# Nanobody design against an XRE family transcriptional regulator from Bacillaceae

Target sequence: MFWWKNPKRSKFGKWLDKNGIQQTDFAMKSNVSRRTIWTICNDKNYIPSATIVKKVMDAVKMVDSSKQPKDFFDI

Starting nanobody, numbered sequentially along the chain: EVQLVESGGGLVRAGGSLRLSCAASLRSPTLSIRRWGWFRQDPGKEREFVAAIIVKIEITSYPDSVKGRFTISKDNARNAVYLQMNNLKPEDTAVYYCAVKLEGSRSDSLYDYWGQGTQVTVSS

In silico complex, binder last:
């Protein structure tokens, strides 16, 4: 029935979903590859580089300036 | 702190087009809009999401029911948002509301302020 619930959906992935933001659109706006954005959204164990975190957070803050890296990443 | 006034509604035949406008009056020059939204509602039904634009990043969102037919756009200089509605269908008949989320809002809601609505009627 609905056996699939994505248990690997990250805090960041859930935040995109809540805001109605497509991963492909976010990848384009953040200048981060679609593959990397997918990995951030679907692999809770993935730890992005400092460069990737900065690019992601720059785009996130254009959506909601109150967000910080700790809201999405264990750092 | 924000007043929203919708306009551009009316009666149109199926297949026709309308352009809705929503103008925001901001009480302070330090206020800015983070997100615009358009919603619609028939009497007795739940409000339905129609379109959104996140101002700074310019990402737009639409449900499948209107994607490809409706386009949201903004005019920051006028503090206005528009909804271009093409190929209208009778099921698009509703009262249309604009909404905004302000930058720096502490509210957990996706939108802080709502307009009074404008009627759109699509006849067969």
């Amino acid at each position: 029935m609905f056996w699939w619930k994505n248990p690997k959906r990250s805090k960041f992935g859930k935040w995109l979903d809540k805001n109605g933001i497509q991963q492909t659109d976010f990848a384009m706006k953040s200048n981060v590859s679609r593959r990397t954005i997918w990995t951030i959204c679907n692999d809770k164990n993935y730890i992005p580089s400092a460069t990737i975190v900065k690019k992601v957070m720059d785009a996130v803050k254009m959506v909601d300036s109150s967000k910080q890296p700790k809201d999405f990443f264990d750092i | 702190e924000v007043q929203l006034v919708e306009s551009g509604g009316g009666l149109v035949r199926a297949g026709g087009s309308l352009r809705l406008s929503c103008a925001a009056s901001l009480r302070s020059p330090t206020l800015s809009i983070r997100r615009w939204g358009w919603f619609r509602q028939d009497p007795g039904k739940e409000r339905e999401f129609v379109a959104a634009i996140i101002v700074k990043i310019e990402i737009t969102s639409y449900p499948d029911s209107v994607k490809g037919r409706f386009t949201i756009s903004k005019d920051n200089a006028r503090n206005a948002v528009y909804l271009q509605m093409n190929n209208l269908k009778p099921e698009d008949t509703a009262v249309y509301y604009c909404a905004v989320k302000l930058e720096g809002s502490r509210s957990d809601s996706l939108y802080d302020y709502w307009g009074q609505g404008t009627q759109v009627t699509v006849s067969s």

All structures and binding effects here are model predictions, not experimental findings.

## Step 1

Q: What do I57Q and S61L do in the binder's CDR2?

A: Together they are predicted to weaken binding. In the parent, Ile57 rests against target Lys29, Ala59, Met62 and Val63, while Ser61 hydrogen-bonds to the target's Gly20 backbone. Glutamine brings polarity to a largely greasy patch and leucine lacks a hydroxyl, so either could be responsible.

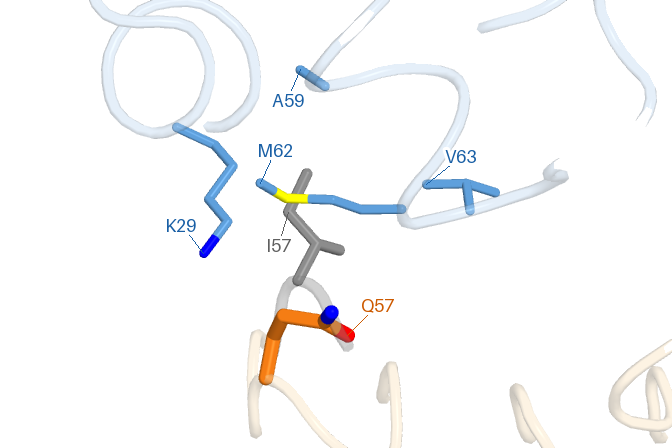
I57Q near target Lys29, Ala59, Met62 and Val63, with the old side chain gray, the new one orange and target residues blue. Throughout, dashed lines are the polar contacts of just the one model drawn; the description keeps to bonds found in a majority of the models.

## Step 2

Q: How does R34K in CDR1 fare?

A: The calculation disfavors it. Binder Arg34 touches target Val63 and forms a salt bridge with Asp64. Lysine keeps the charge, but the variant cannot be placed reliably, so the cause is unclear.

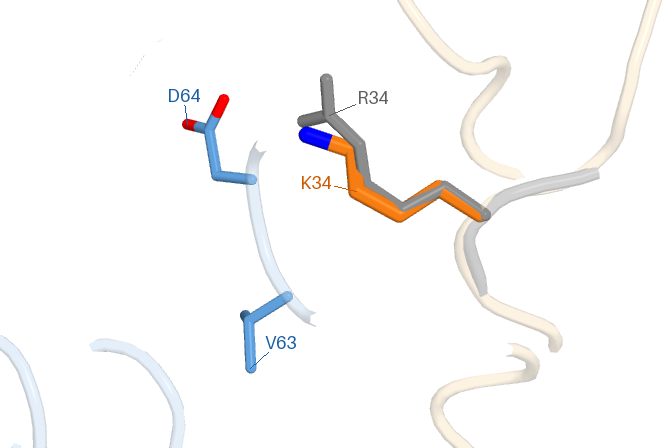
R34K overlaid on the parent's pose, beside target Val63 and Asp64.

## Step 3

Q: What follows from R35Y in CDR1 with I54T in CDR2?

A: The pair is computed to be unfavorable. Binder Arg35 hydrogen-bonds to target Asn19, and Ile54 lies against target Ile21 and Val63. Tyrosine may miss that bond, and threonine offers less nonpolar surface; their effects cannot be separated.

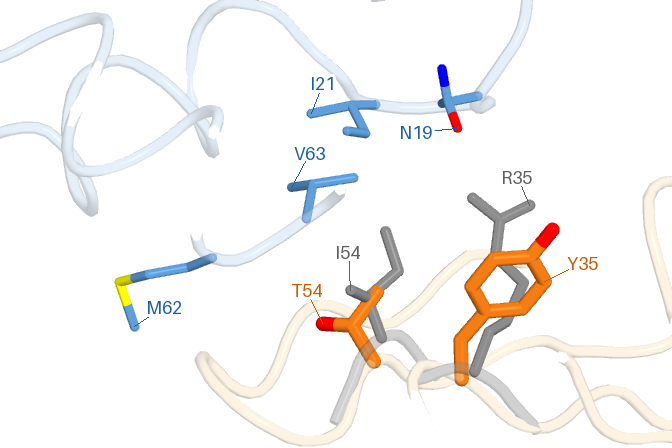
I54T and R35Y overlaid on the parent's pose, near target Asn19, Ile21 and Val63.

## Step 4

Q: What about I59V in CDR2 with E103D in CDR3?

A: Binding is predicted to weaken. Binder Ile59 sits against target Ile21, Asp25 and Lys29, whereas Glu103 only grazes target Ser65. Each mutation removes one carbon, and no dependable binding arrangement emerges.

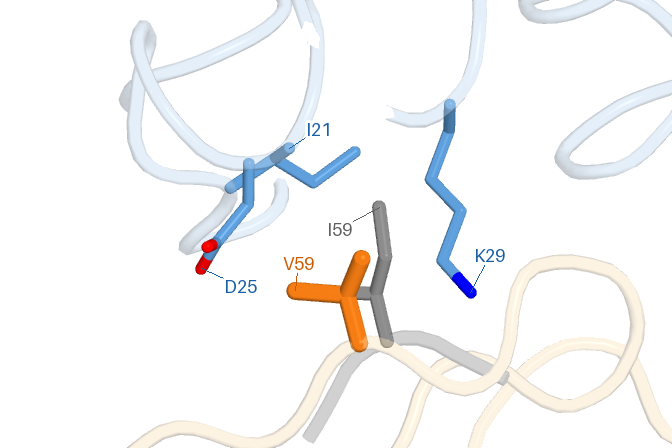
I59V beside target Ile21, Asp25 and Lys29.

## Step 5

Q: How do I54F and I57W fare together?

A: They are disfavored by the calculation. Both original isoleucines touch target Val63, so two rings in their place might crowd each other. The variant's placement is too uncertain to confirm this or blame either.

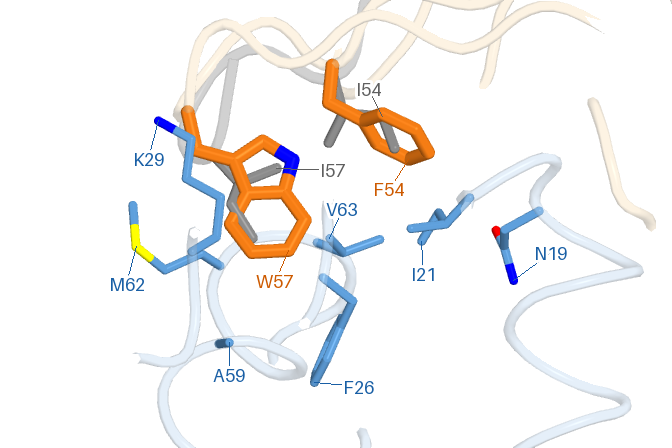
I57W and I54F near target Ile21, Lys29, Met62 and Val63.

## Step 6

Q: What does I59V do alone?

A: It is computed to be unfavorable, even without the E103D of step 4. Valine probably falls short of the surface that isoleucine covers on target Ile21, Asp25 and Lys29.

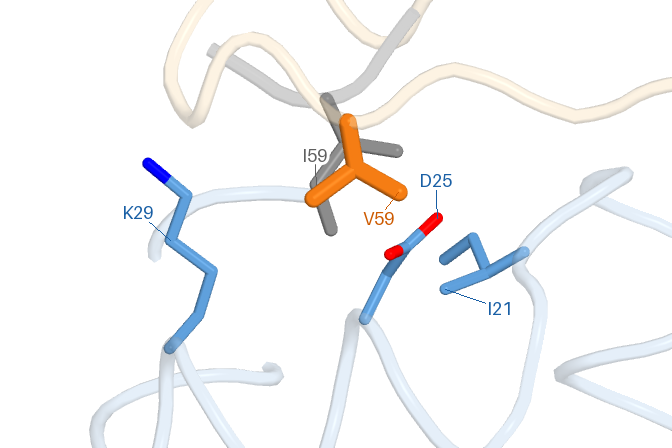
I59V with target Ile21, Asp25 and Lys29.

## Step 7

Q: What is the effect of K56G in CDR2?

A: This mutation is predicted to weaken binding. Binder Lys56 leans on target Met62, plausibly through its hydrocarbon stem. Glycine removes that side chain and may also loosen the loop.

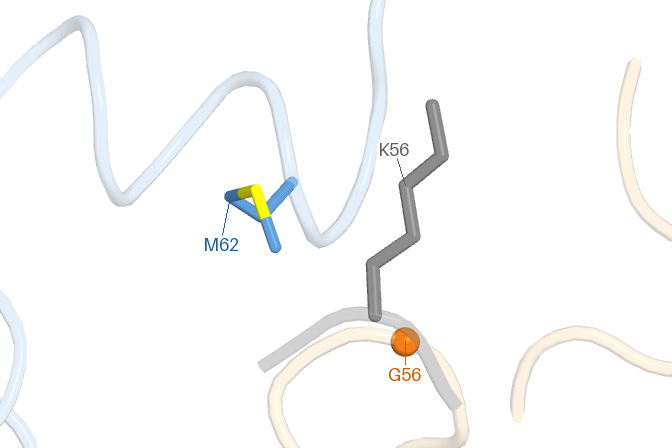
K56G next to target Met62.

## Step 8

Q: What happens with I59F?

A: The calculation disfavors it and finds no trustworthy arrangement. With both smaller valine and larger phenylalanine losing out, the space beside target Ile21, Asp25 and Lys29 seems to suit isoleucine's shape.

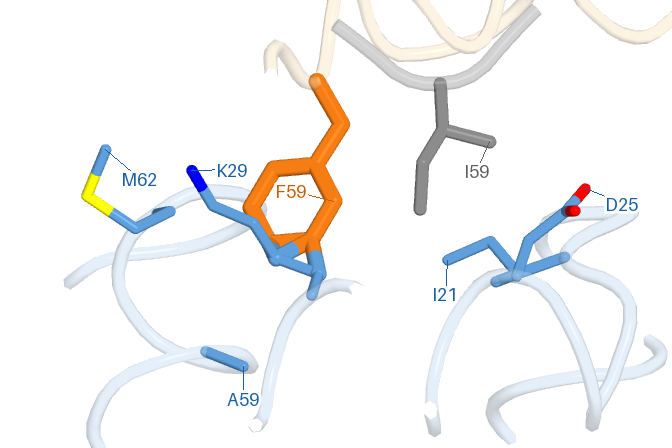
I59F near target Ile21, Asp25 and Lys29.

## Step 9

Q: How does the CDR2 pair K56E and S61Q compare with the parent?

A: It is computed to be unfavorable. Glutamate reverses the charge of the binder residue touching target Met62. Glutamine may be too long to reproduce serine's bond to the target's Gly20 backbone. Either could account for the result.

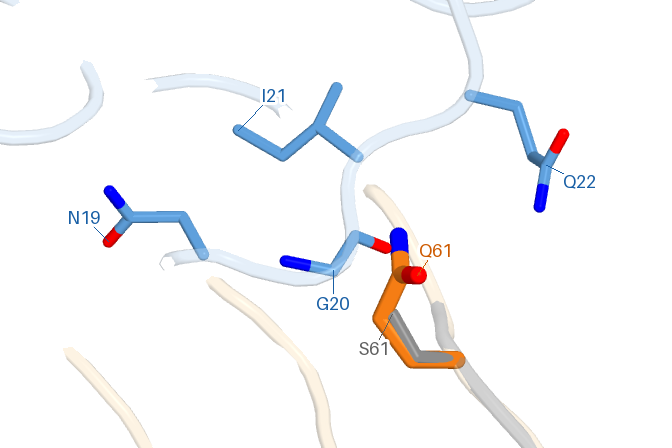
S61Q overlaid on the parent's pose, near target Asn19, Gly20, Ile21 and Gln22.

## Step 10

Q: What comes of R34S with I57F?

A: The pair is predicted to strengthen binding and becomes the parent. Binder Phe57 keeps isoleucine's contacts, including a backbone hydrogen bond with target Lys29, and also reaches target Ile21 and Phe26. Ser34 gives up the salt bridge to target Asp64 and merely brushes Val63.

Elsewhere, binder Glu103 and Asp108 gain hydrogen bonds to target Ser65 and Lys18, the latter involving backbone, and binder Leu110 meets target Asn19. Fuller hydrophobic packing may help, but neither mutation can be credited alone.

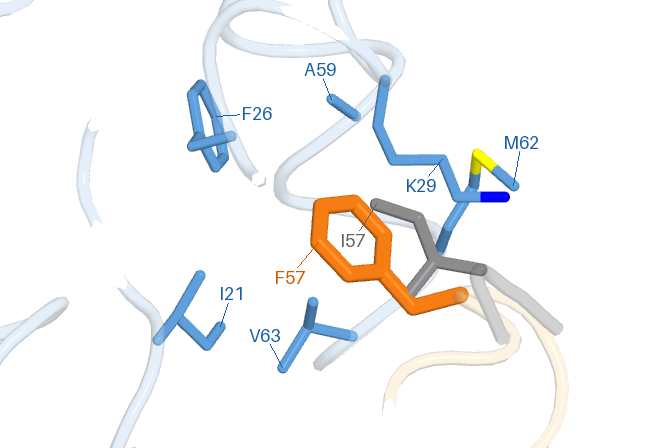
I57F among target Ile21, Phe26, Lys29, Ala59, Met62 and Val63.

## Step 11

Q: What do S34D and F57I do?

A: They are predicted to weaken binding sharply. Aspartate puts a negative charge where arginine once paired with target Asp64, which could cause repulsion. Isoleucine removes the ring that reaches target Ile21 and Phe26. This step cannot apportion the loss.

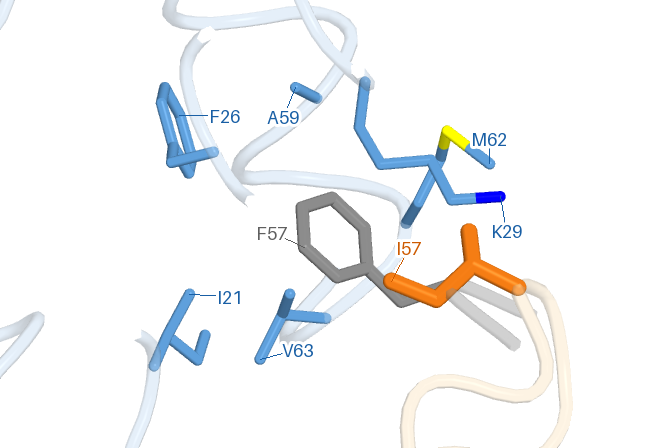
F57I overlaid on the parent's pose, near target Ile21, Phe26, Lys29 and Met62.

## Step 12

Q: How does I54V with F57S fare?

A: The calculation strongly disfavors the combination. Both side chains shrink, and serine is also polar. Together they probably leave the hydrophobic patch around target Ile21, Met62 and Val63 poorly covered.

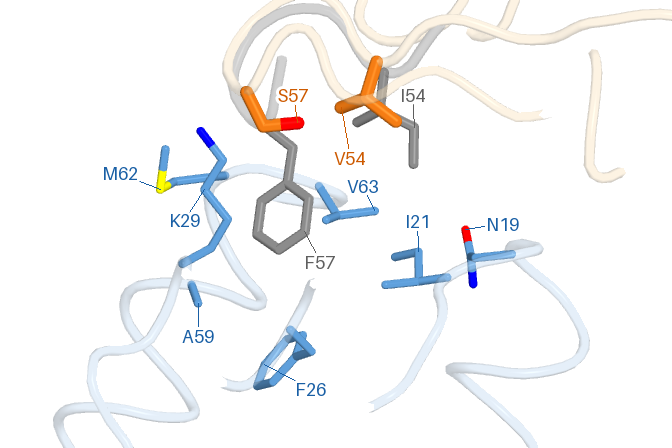
F57S and I54V overlaid on the parent's pose, near target Ile21, Phe26, Met62 and Val63.

## Step 13

Q: What results from R35D with F57M?

A: The change is computed to be highly unfavorable. Aspartate is shorter than arginine and opposite in charge, so the bond to target Asn19 may be lost. Methionine stays nonpolar but replaces a rigid ring with a flexible chain. Their separate effects are unknown.

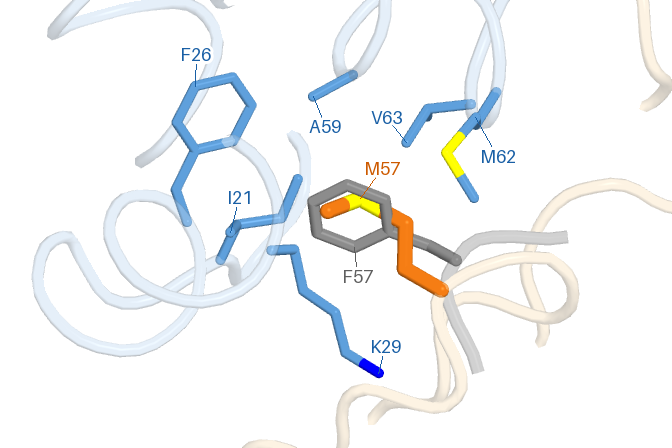
F57M near target Ile21, Phe26, Lys29 and Met62.

## Step 14

Q: What does I54F do alone?

A: It is favored by the calculation and is carried forward. Binder Phe54 retains target Ile21 and Val63 and adds Asn19, suggesting that the ring covers more of this surface. Binder Glu58 gains a salt bridge with target Lys29, while binder Leu110 leaves Asn19. The same mutation lost in step 5, but there it accompanied Trp57 and Arg34.

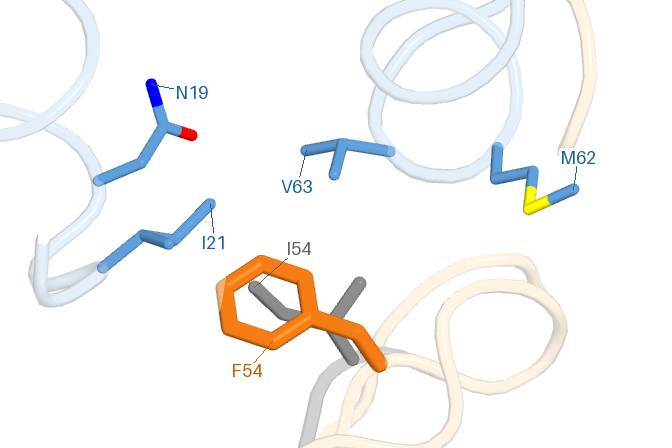
I54F beside target Asn19, Ile21, Met62 and Val63.

## Step 15

Q: What follows from F57I with G104I in CDR3?

A: Binding is predicted to strengthen, and both mutations enter the parent. Binder Ile57 still touches target Lys29, Ala59, Met62 and Val63, but loses Ile21, Phe26 and the backbone hydrogen bond. Gly104 had skimmed target Ser65, and Ile104 has no lasting target contact. Binder Ile59 picks up target Ile21, and the Glu58 salt bridge disappears.

These contacts do not explain the gain. F57I also appeared in step 11, so its effect may depend on the accompanying residues.

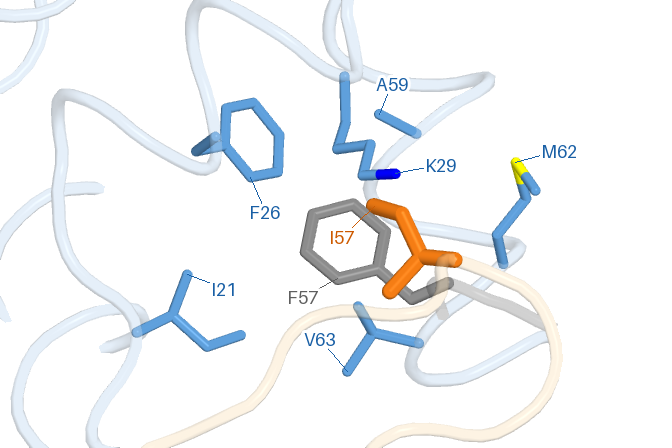
F57I among target Ile21, Phe26, Lys29, Ala59, Met62 and Val63.

## Step 16

Q: How does R35P fare?

A: It is computed to be strongly unfavorable. Binder Pro35 loses arginine's hydrogen bond to target Asn19 and only grazes Val63, and the nanobody shifts on the target. A new salt bridge from binder Asp108 to target Lys18 does not compensate. The lost bond and proline's restricted backbone may both matter.

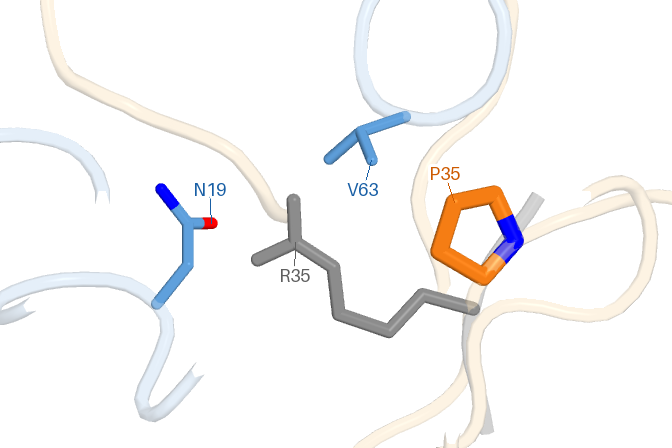
R35P with target Asn19 and Val63.

## Step 17

Q: What is the effect of S34N?

A: The calculation favors it, and it is kept. In the parent, binder Ser34 has no persistent target contact. Asn34 hydrogen-bonds to the backbone of target Met62 and Val63, probably because its neutral amide reaches farther than serine's hydroxyl. Binder Arg106 also comes to rest against target Ser66.

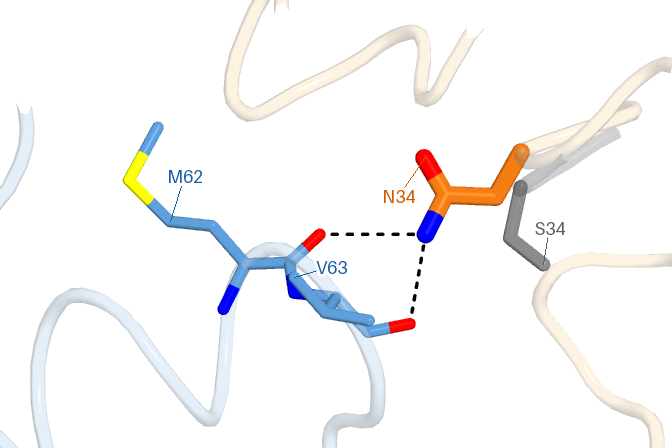
S34N beside target Met62 and Val63.

## The final design

The best design overall comes from step 17. It differs from the start by R34N, I54F and G104I, and is predicted to bind much more strongly, with a confidently modelled interface.

Final sequence: EVQLVESGGGLVRAGGSLRLSCAASLRSPTLSINRWGWFRQDPGKEREFVAAIFVKIEITSYPDSVKGRFTISKDNARNAVYLQMNNLKPEDTAVYYCAVKLEISRSDSLYDYWGQGTQVTVSS

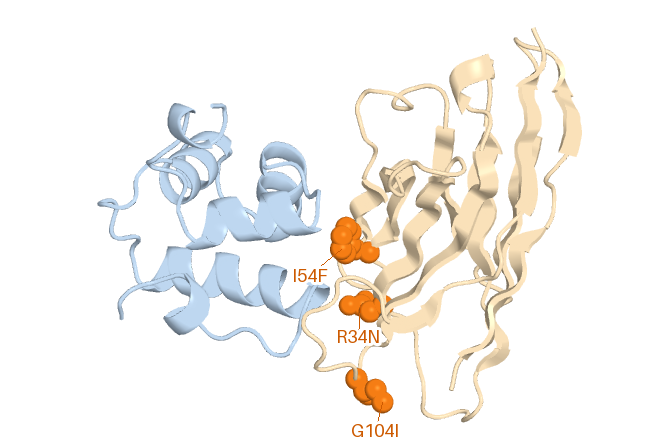
The whole final complex, with the target pale blue, the binder pale orange and side chains that differ from the start as orange spheres.

## What this target wants from a binder

The predictions favor nonpolar CDR2 side chains over target Ile21 and the helical residues Lys29, Ala59, Met62 and Val63. On the binder, that means phenylalanine at 54, isoleucine or phenylalanine at 57 depending on context, and isoleucine at 59. Binder Lys56 adds contact with target Met62.

Around this patch, they favor hydrogen bonds: binder Asn34 to the backbone of target Met62 and Val63, Arg35 to target Asn19, and Ser61 to the target's Gly20 backbone. In CDR3, Arg106 and Leu110 touch target Ser66 and Lys18, though neither position is tested. The role of Ile104 remains unexplained.

The clearest binder mutations to avoid, each disfavored alone, are lysine at 34, proline at 35, glycine at 56, and valine or phenylalanine at 59. Acidic residues at 34, 35 or 56, smaller residues at 54, polar residues, methionine or tryptophan at 57, and larger residues at 61 are disfavored only in pairs, so the case against them is less certain.